The nanobody covers a patch of the Staphylococcaceae ribosomal processing cysteine protease Prp where a helical face meets neighbouring strands and a loop near the N terminus. The helix offers small hydrophobic side chains bordered by polar and acidic ones, and the strands contribute a methionine and a tyrosine. All structures and changes in binding described here are computed predictions, not measurements.

Target sequence: MINVMIHMNDDAEVTQLTMDGHADYDEYGKDLVCAGASAVVIGGINAIMKLSDDTPTLDMDEERGFIDIKPFDIHDDKSQLILQTIIVSLVTIQESYGEFINIQYK

Starting nanobody: QWQLVESGGGLVQAGGSLRLSCTASGFNFELFGMGWYRQTAGNEREWVAFISMLGSTKYADSVKGRFTISRDNAKNTVYLQMNSLKPEDTAVYYCATENNFFGEIYSWGQGTPVTVSS

This is the structural model for those sequences.
């Protein structure tokens, strides 16, 4: 099971996104979902760093399959749009493969 | 802080129609799934319909073809159009904020009563 946790503040801004279990290929069909989720999140991280003025805090562990991203400036409109794009993309995967990916809000 | 306010309930004759509304505040409505549930006295809440942030819908078999869930993100509002109402549709209807894969509920409204008479 891939687990995604999305943290939001009272103004509905994304303050943190974590993902784990995307390197765990223990079920048939899960390897496609793991590759897709990894591409969405890692591509989005790179987009934040290249296309926005935000310099997010990153903690990544390839072997555990763990990613933690915290925007440094939560008021940066470009980084927020990219974070929301990541969320939309992960929900898109979930609609076809919901048994392999869980997305929660905190 | 998360608030859901249902409206549109009332008394209607069998075969009639009602449209329920649920207006959300205090959270980023467009990033969540929304659901409708109903409850009769002495029973657990029964799932009725679900709509994801992407607009994908699911319905309980008992309402399929008669009820339509929709959302308007600009108004932070989810709707339940109830057609061809039956006396067994009588219940208190609740909206809920959910994740985008049906099942996890973050918030409930207070409910709006619907009575369908013979």
């Amino acid at each position: 099971m891939i687990n995604v946790m999305i943290h939001m503040n009272d103004d509905a801004e994304v303050t943190q996104l974590t993902m784990d279990g995307h390197a765990d290929y223990d079920e048939y069909g899960k390897d496609l979902v793991c590759a897709g989720a990894s591409a969405v999140v890692i591509g989005g991280i790179n987009a934040i760093m290249k296309l926005s003025d935000d310099t997010p805090t990153l903690d990544m562990d390839e072997e555990r399959g763990f990613i933690d991203i915290k925007p440094f400036d939560i008021h940066d409109d470009k980084s927020q749009l990219i974070l929301q794009t990541i969320i939309v993309s992960l929900v898109t995967i979930q609609e076809s493969y919901g048994e392999f990916i869980n997305i929660q809000y905190k | 802080q998360w608030q859901l306010v249902e409206s549109g309930g009332g008394l209607v004759q069998a075969g009639g129609s009602l449209r329920l509304s649920c207006t959300a505040s205090g959270f980023n409505f467009e990033l969540f799934g929304m659901g409708w549930y109903r409850q009769t006295a002495g029973n657990e809440r029964e799932w009725v319909a679900f709509i994801s942030m992407l607009g994908s819908t699911k319905y309980a078999d008992s309402v399929k073809g008669r009820f339509t869930i929709s959302r308007d993100n600009a108004k932070n509002t989810v709707y339940l159009q109830m057609n061809s109402l039956k006396p067994e549709d009588t219940a208190v209807y609740y909206c809920a904020t959910e994740n985008n894969f049906f099942g996890e509920i973050y918030s409930w409204g207070q409910g709006t009563p619907v009575t369908v008479s013979s």

Numbering is sequential along each chain and follows no antibody scheme. In the starting model, the binder's CDR1 sets Leu31 against target Met8, Ile87 and Tyr105. CDR2 lies across the target helix from Val88 to Glu95, and CDR3 spans from target Val91 and Gln94 to Gln104 and Tyr105. Each variant is made from, and compared with, the best design so far, called the template.

## Variant 1: Tyr106Ile

Should Tyr106Ile be made, recognition of the target is predicted to deteriorate sharply. Binder Tyr106, in CDR3, rests against target Tyr105 and hydrogen-bonds to its backbone. With isoleucine, the complex cannot be modelled reliably. Isoleucine has neither the flat ring nor the hydroxyl, so hydrophobicity alone is probably not enough beside this strand.

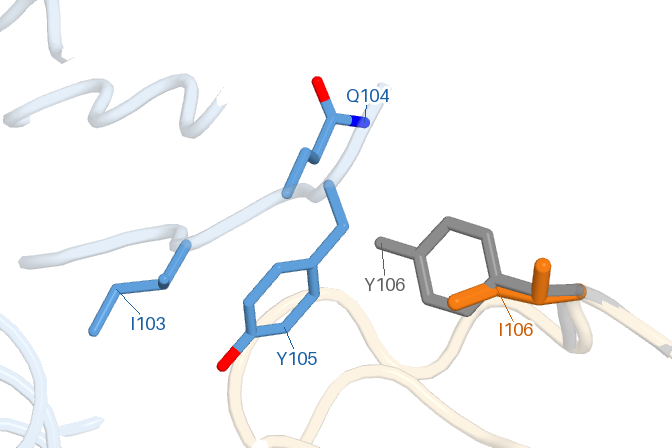
Tyr106Ile laid onto the template's pose, with the old side chain gray, the new one orange, and target Ile103, Gln104 and Tyr105 blue. In every panel, a dashed line is a polar contact in that particular model; a bond that most other predictions lack is treated as absent in the text.

## Variant 2: Ser52Tyr

Here's the takeaway for Ser52Tyr: predicted binding deteriorates badly. Binder Ser52, in CDR2, hydrogen-bonds to Glu95 on the target helix, whereas the variant finds no dependable placement. Tyrosine keeps a hydroxyl but carries it at the far end of a ring, where it would plausibly overshoot the carboxylate.

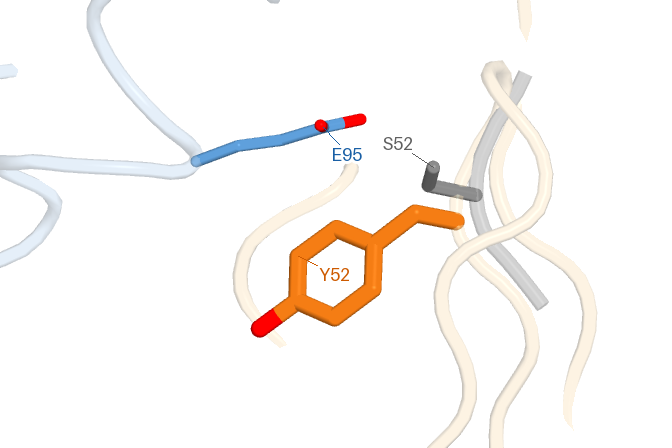
Ser52Tyr beside target Glu95.

## Variant 3: Phe101Tyr and Glu104Asp

If you make Phe101Tyr and Glu104Asp in this binder, computed binding goes up. In CDR3, Tyr101 lies against target Gln94 and Gly98 just as the phenylalanine does, adding a hydroxyl that may suit this polar end of the helix. The shorter Asp104 keeps the hydrogen bond to target Gln104 but gives up the glutamate's packing there, and binder Tyr106 gains a hydrogen bond to the same glutamine. This comparison cannot divide the credit. Both changes enter the template.

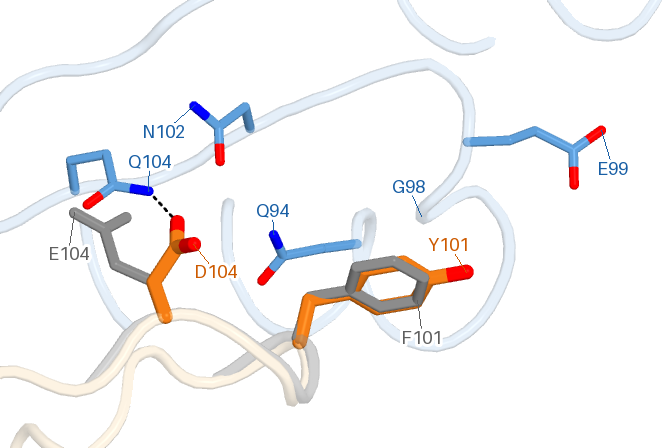
Phe101Tyr and Glu104Asp with target Gln94, Gly98 and Gln104.

## Variant 4: Asn99Asp and Phe102Asn

Asn99Asp with Phe102Asn in the binder is predicted to strengthen binding. Binder Asn99 only grazes target Asn102, Ile103 and Gln104, and Asp99 grazes just Ile103. Binder Phe102 has no lasting contact, while the asparagine replacing it hydrogen-bonds to the target's own Asn102. Meanwhile, binder Asp104 and Tyr106 lose their hydrogen bonds to target Gln104. Exchanging an idle aromatic ring for a polar group may help, though neither change is tested alone. Both are carried forward.

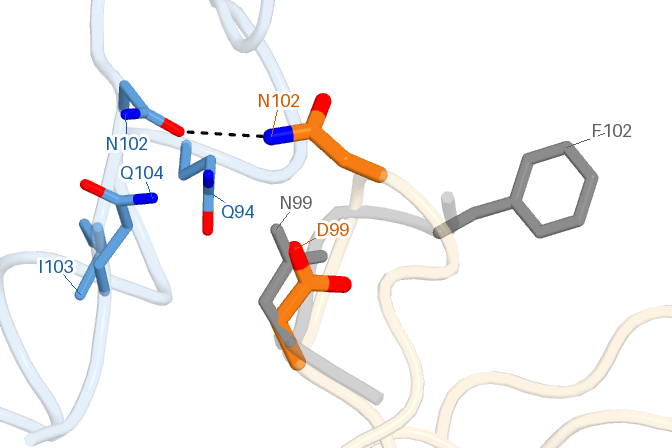
Phe102Asn and Asn99Asp with target Gln94, Asn102, Ile103 and Gln104.

## Variant 5: Leu31Trp and Leu54Arg

The short version for Leu31Trp with Leu54Arg: likely much worse binding, by prediction. In the template, binder Leu31 nestles among target Met8, Gln84, Ile87 and Tyr105, with a backbone hydrogen bond to that tyrosine. Binder Leu54 covers target Val91, Thr92 and Glu95. No trustworthy pose emerges for the variant. Tryptophan may be too large for the first site, and arginine brings charge to the partly hydrophobic second, so either could be responsible.

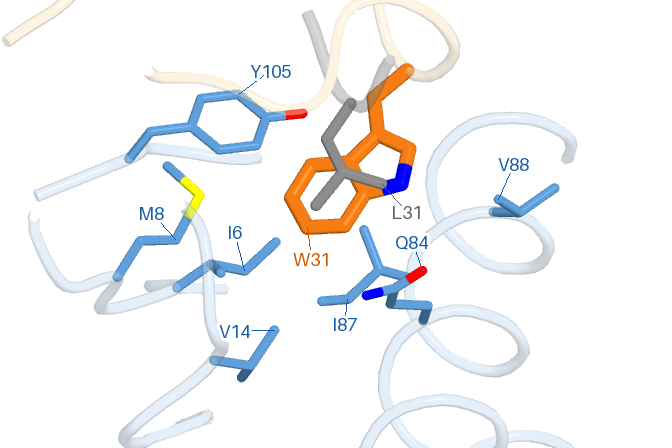
Leu31Trp among target Met8, Gln84, Ile87 and Tyr105.

## Variant 6: Glu30Arg

Under Glu30Arg, modelled binding to the target is better. Binder Glu30, in CDR1, merely brushes target Gln84, and the arginine has no persistent partner, so the contacts do not explain the gain. The target's sequence is acidic overall, and replacing a negative charge with a positive one could help at longer range. Arg30 joins the template.

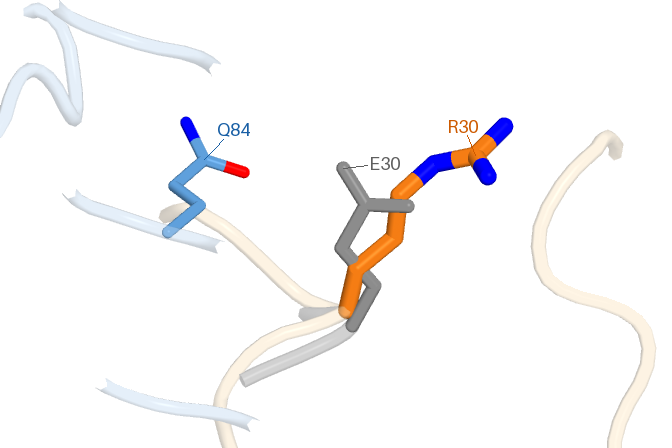
Glu30Arg near target Gln84.

## Variant 7: Ser52Asn

Should Ser52Asn be made, recognition is expected to deteriorate severely. The serine's hydrogen bond to target Glu95 gives way to a model with no settled binding position. Asparagine can also donate hydrogen bonds and is only modestly larger, which suggests that this site is particular about size and geometry.

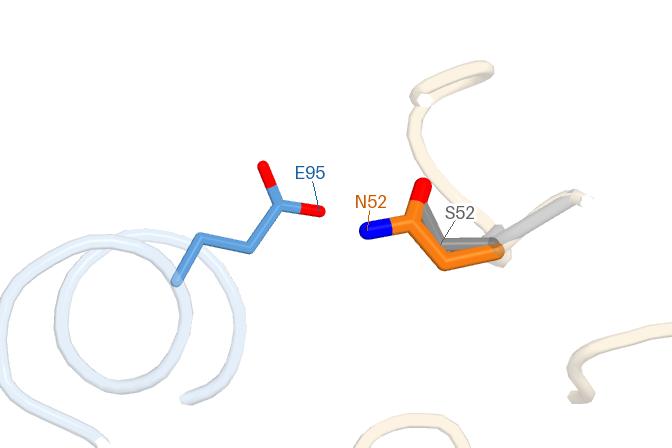
Ser52Asn laid onto the template's pose, with target Glu95.

## Variant 8: Asn28Met and Met53Val

The takeaway for Asn28Met with Met53Val is that predicted binding falls steeply. Binder Asn28 touches Ala12 in the target loop and hydrogen-bonds to its backbone, while binder Met53 stretches over target Ile87, Val88 and Val91. The variant's placement is too uncertain to read. Methionine at 28 cannot reproduce the amide's hydrogen bond, and valine at 53 may be too short for the hydrophobic patch, but their effects cannot be separated.

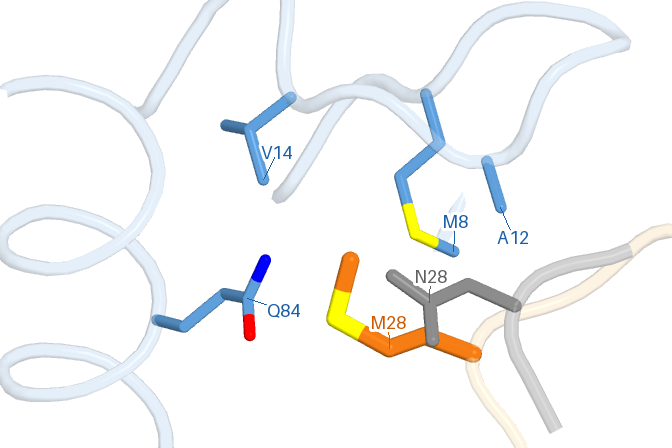
Asn28Met with target Met8, Ala12, Val14 and Gln84.

## Variant 9: Asn28Trp and Leu31Ile

If you make Asn28Trp and Leu31Ile, computed binding goes far down. These changes alter CDR1's hold on both target Ala12 and the cluster around target Met8, Ile87 and Tyr105, and no convincing complex results. Tryptophan puts a bulky ring where a small amide meets the loop, and isoleucine moves the branch point next to the backbone. Either might spoil the fit, so we cannot say whether isoleucine alone is tolerated.

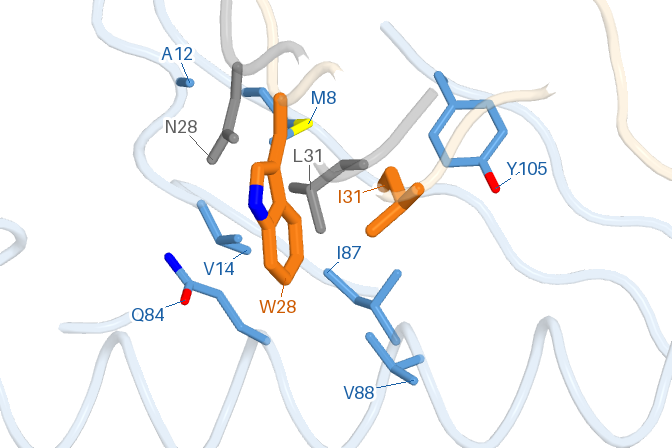
Leu31Ile and Asn28Trp with target Met8, Ala12, Ile87 and Tyr105.

## Variant 10: Gly26Asn and Leu54His

Gly26Asn with Leu54His in the binder greatly weakens modelled binding. Binder Gly26 only skims target Asp10, whereas Leu54 sits on target Val91, Thr92 and Glu95. The variant has no reliable pose. A flat, polar imidazole is plausibly a poor substitute for leucine on this helix, though losing the glycine could also restrict the shape of CDR1.

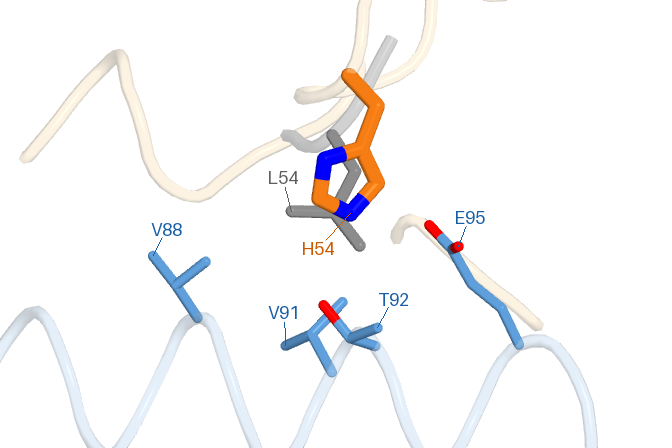
Leu54His with target Val88, Val91, Thr92 and Glu95.

## Variant 11: Ser52Arg

In short, Ser52Arg is expected to give far worse binding. Arginine might look a natural partner for target Glu95, but in the model it only leans against the glutamate, without the serine's hydrogen bond. Binder Ser56 also loses the hydrogen bond it makes to Glu95 in the template, and binder Leu31 loses contact with target Gln84 and Tyr105. The long side chain seems to disturb the binder's seating as far away as CDR1.

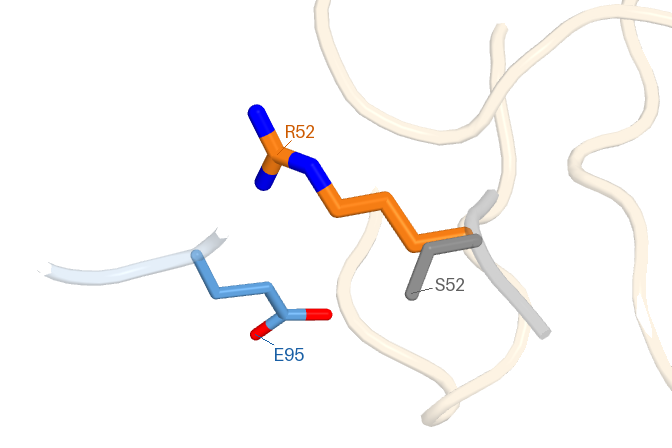
Ser52Arg beside target Glu95.

## Variant 12: Tyr101Asn and Asn102Ser

Under Tyr101Asn and Asn102Ser, predicted binding is worse. Binder Asn101 still meets target Gln94 but, unlike tyrosine, does not reach Gly98. Binder Ser102 loses the hydrogen bond to target Asn102 and finds no other regular contact, and binder Leu31 no longer packs against target Tyr105. Both new side chains are shorter, so lost reach is a reasonable reading, with the share of each unknown.

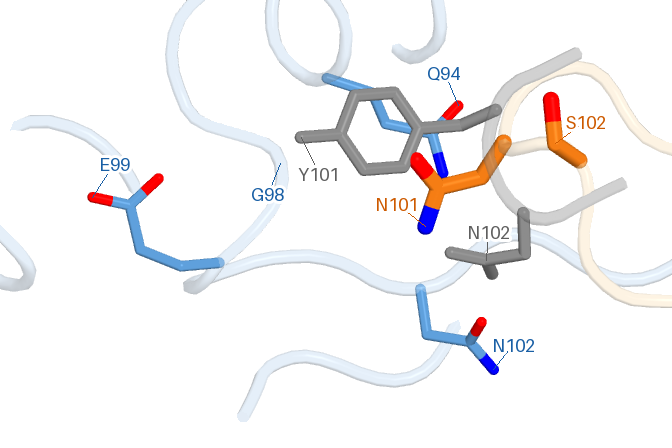
Tyr101Asn and Asn102Ser with target Gln94, Gly98, Glu99 and Asn102.

## Variant 13: Asn102Val

Should Asn102Val be made, recognition is predicted to continue essentially unaltered. Valine trades the hydrogen bond to target Asn102 for a glancing touch, and the bond from binder Ser56 to target Glu95 also disappears. Neither appears essential, which cautions against crediting the gain in variant 4 to its new hydrogen bond. The template keeps asparagine.

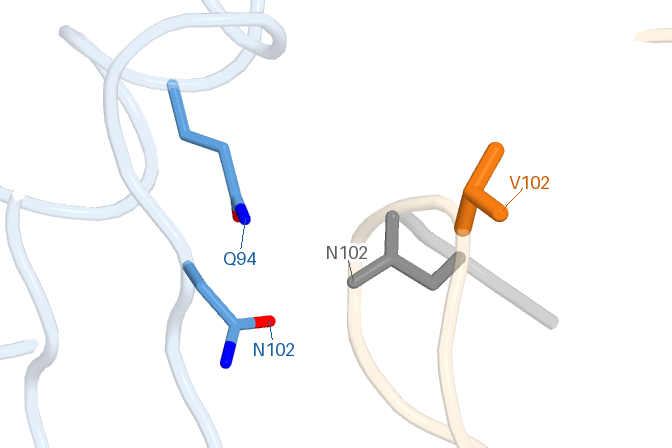
Binder Asn102Val with target Gln94 and Asn102.

## Variant 14: Leu54Asn and Tyr101His

Here's the takeaway for Leu54Asn with Tyr101His: computed binding deteriorates greatly. In the template, these binder residues follow the target helix, Leu54 over Val91, Thr92 and Glu95, and Tyr101 over Gln94 and Gly98. The variant cannot be placed with any assurance. Asparagine is close to leucine in shape but polar, and so probably ill suited to covering a valine, although the histidine may contribute too.

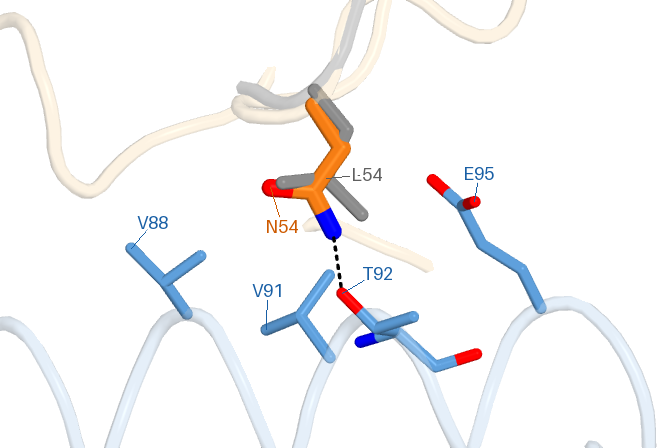
Leu54Asn with target Val88, Val91, Thr92 and Glu95.

## Variant 15: Tyr101Phe

If you make Tyr101Phe, predicted binding goes down. Without its hydroxyl, the ring moves from target Gln94 and Gly98 to Glu95. Across the interface, binder Asn28 lets go of target Ala12, and binder Leu31 loses its packing with target Tyr105. This reversal isolates one change from variant 3 and indicates that the hydroxyl helps in the present template, even though no hydrogen bond from it to the target is seen.

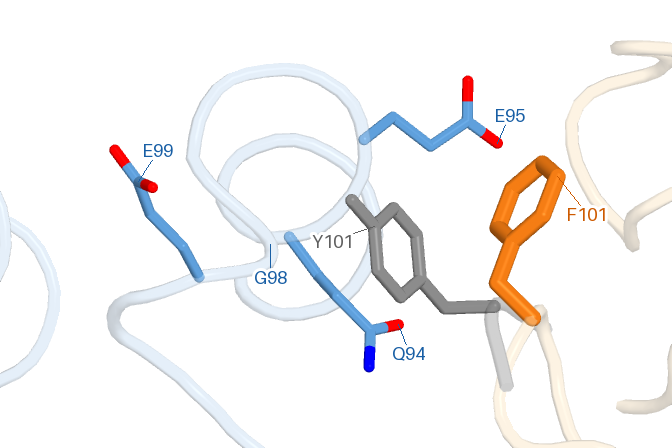
Tyr101Phe with target Gln94, Glu95, Gly98 and Glu99.

## Variant 16: Ser52Phe and Leu54Gly

Ser52Phe with Leu54Gly in the binder is computed to weaken binding drastically. The template's hydrogen bond to target Glu95 and its cover over target Val91 and Thr92 depend on these side chains, and no credible arrangement is found without them. Phenylalanine adds bulk with no donor for the carboxylate, while glycine removes the packing surface altogether. Either could be enough.

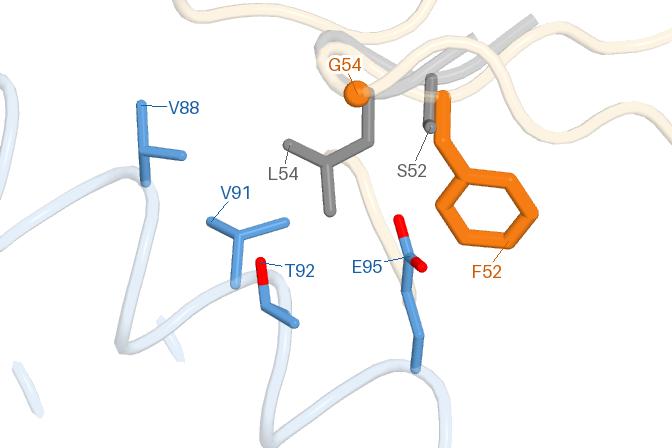
Leu54Gly and Ser52Phe with target Val88, Val91, Thr92 and Glu95.

## Variant 17: Tyr101Gln

The short version for Tyr101Gln: likely no real change in predicted binding. Glutamine gives up the contact with target Gly98 but stays against target Gln94 and adds a hydrogen bond to it. That may offset losses elsewhere, namely the hydrogen bonds from binder Asn28 and Ser56 to target Ala12 and Glu95, and the packing of binder Leu31 with target Tyr105. A long side chain with a polar tip seems to serve here even without a ring. The template retains tyrosine.

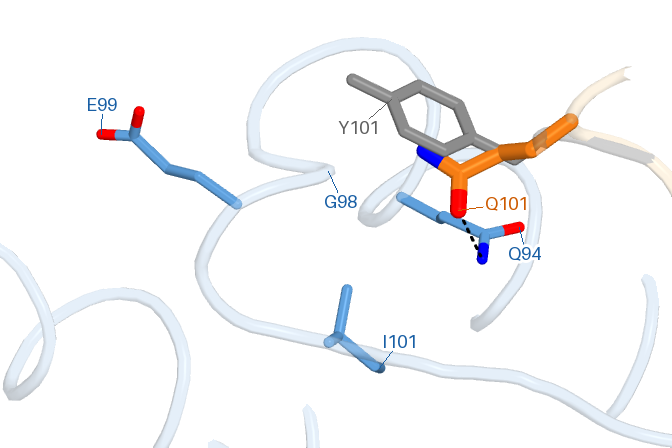
Tyr101Gln with target Gln94, Gly98, Glu99 and Ile101.

## Variant 18: Lys58Asn and Tyr101Phe

Under Lys58Asn and Tyr101Phe, modelled binding is worse. Binder position 58, in CDR2, makes no sustained contact with either side chain. Phe101 this time stays on target Gln94 and Gly98, yet binder Asn28 again loses its hydrogen bond to the backbone of target Ala12. The outcome matches that of Tyr101Phe alone, so the missing hydroxyl could account for it, and the ring's shift in variant 15 is unlikely to be the whole explanation.

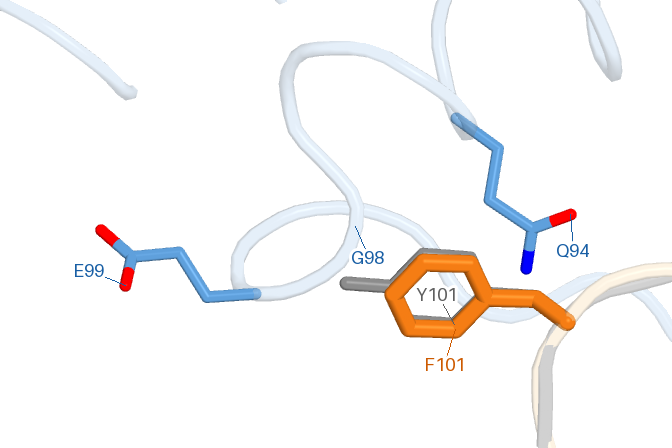
Tyr101Phe with target Gln94, Gly98 and Glu99.

## The resulting design

The best design is variant 6, which carries Glu30Arg, Asn99Asp, Phe101Tyr, Phe102Asn and Glu104Asp. It is predicted to bind far better than the starting nanobody, with moderate confidence in the modelled interface.

Final sequence: QWQLVESGGGLVQAGGSLRLSCTASGFNFRLFGMGWYRQTAGNEREWVAFISMLGSTKYADSVKGRFTISRDNAKNTVYLQMNSLKPEDTAVYYCATEDNYNGDIYSWGQGTPVTVSS

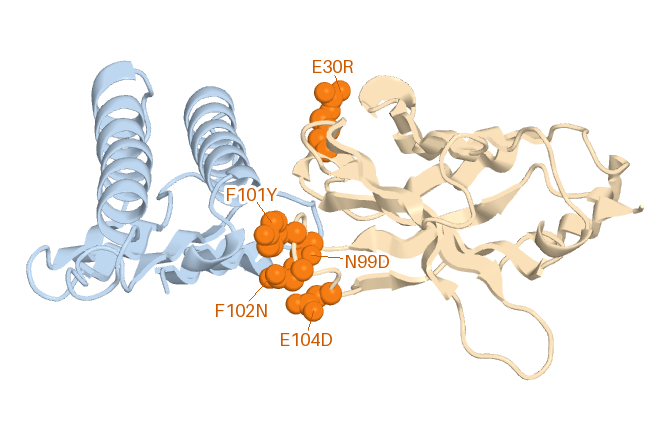
The whole final complex, with the target pale blue, the binder pale orange and the side chains that differ from the start as orange spheres.

## What this target wants

The predictions favor a hydrophobic centre, with binder Leu31 and Phe32 against target Met8 and Tyr105, and binder Met53 and Leu54 along the target helix from Ile87 to Glu95. Around it they favor well-placed hydrogen bonds, from binder Ser52 to target Glu95 and from binder Asn100 and Tyr106 to target Tyr105, with the small amide of binder Asn28 beside target Ala12. Binder position 101 does best with a long, polar-tipped side chain, tyrosine or glutamine, against target Gln94. Binder position 102 accepts asparagine or valine, and arginine is preferred to glutamate at 30 despite having no fixed partner.

In the binder, the predictions argue against enlarging Ser52, even with a complementary charge, against replacing Tyr106 with isoleucine, and against phenylalanine at 101. They also favor leaving Asn28, Leu31, Met53 and Leu54 alone: every variant altering them is predicted to bind far worse, though each of those variants carries two changes.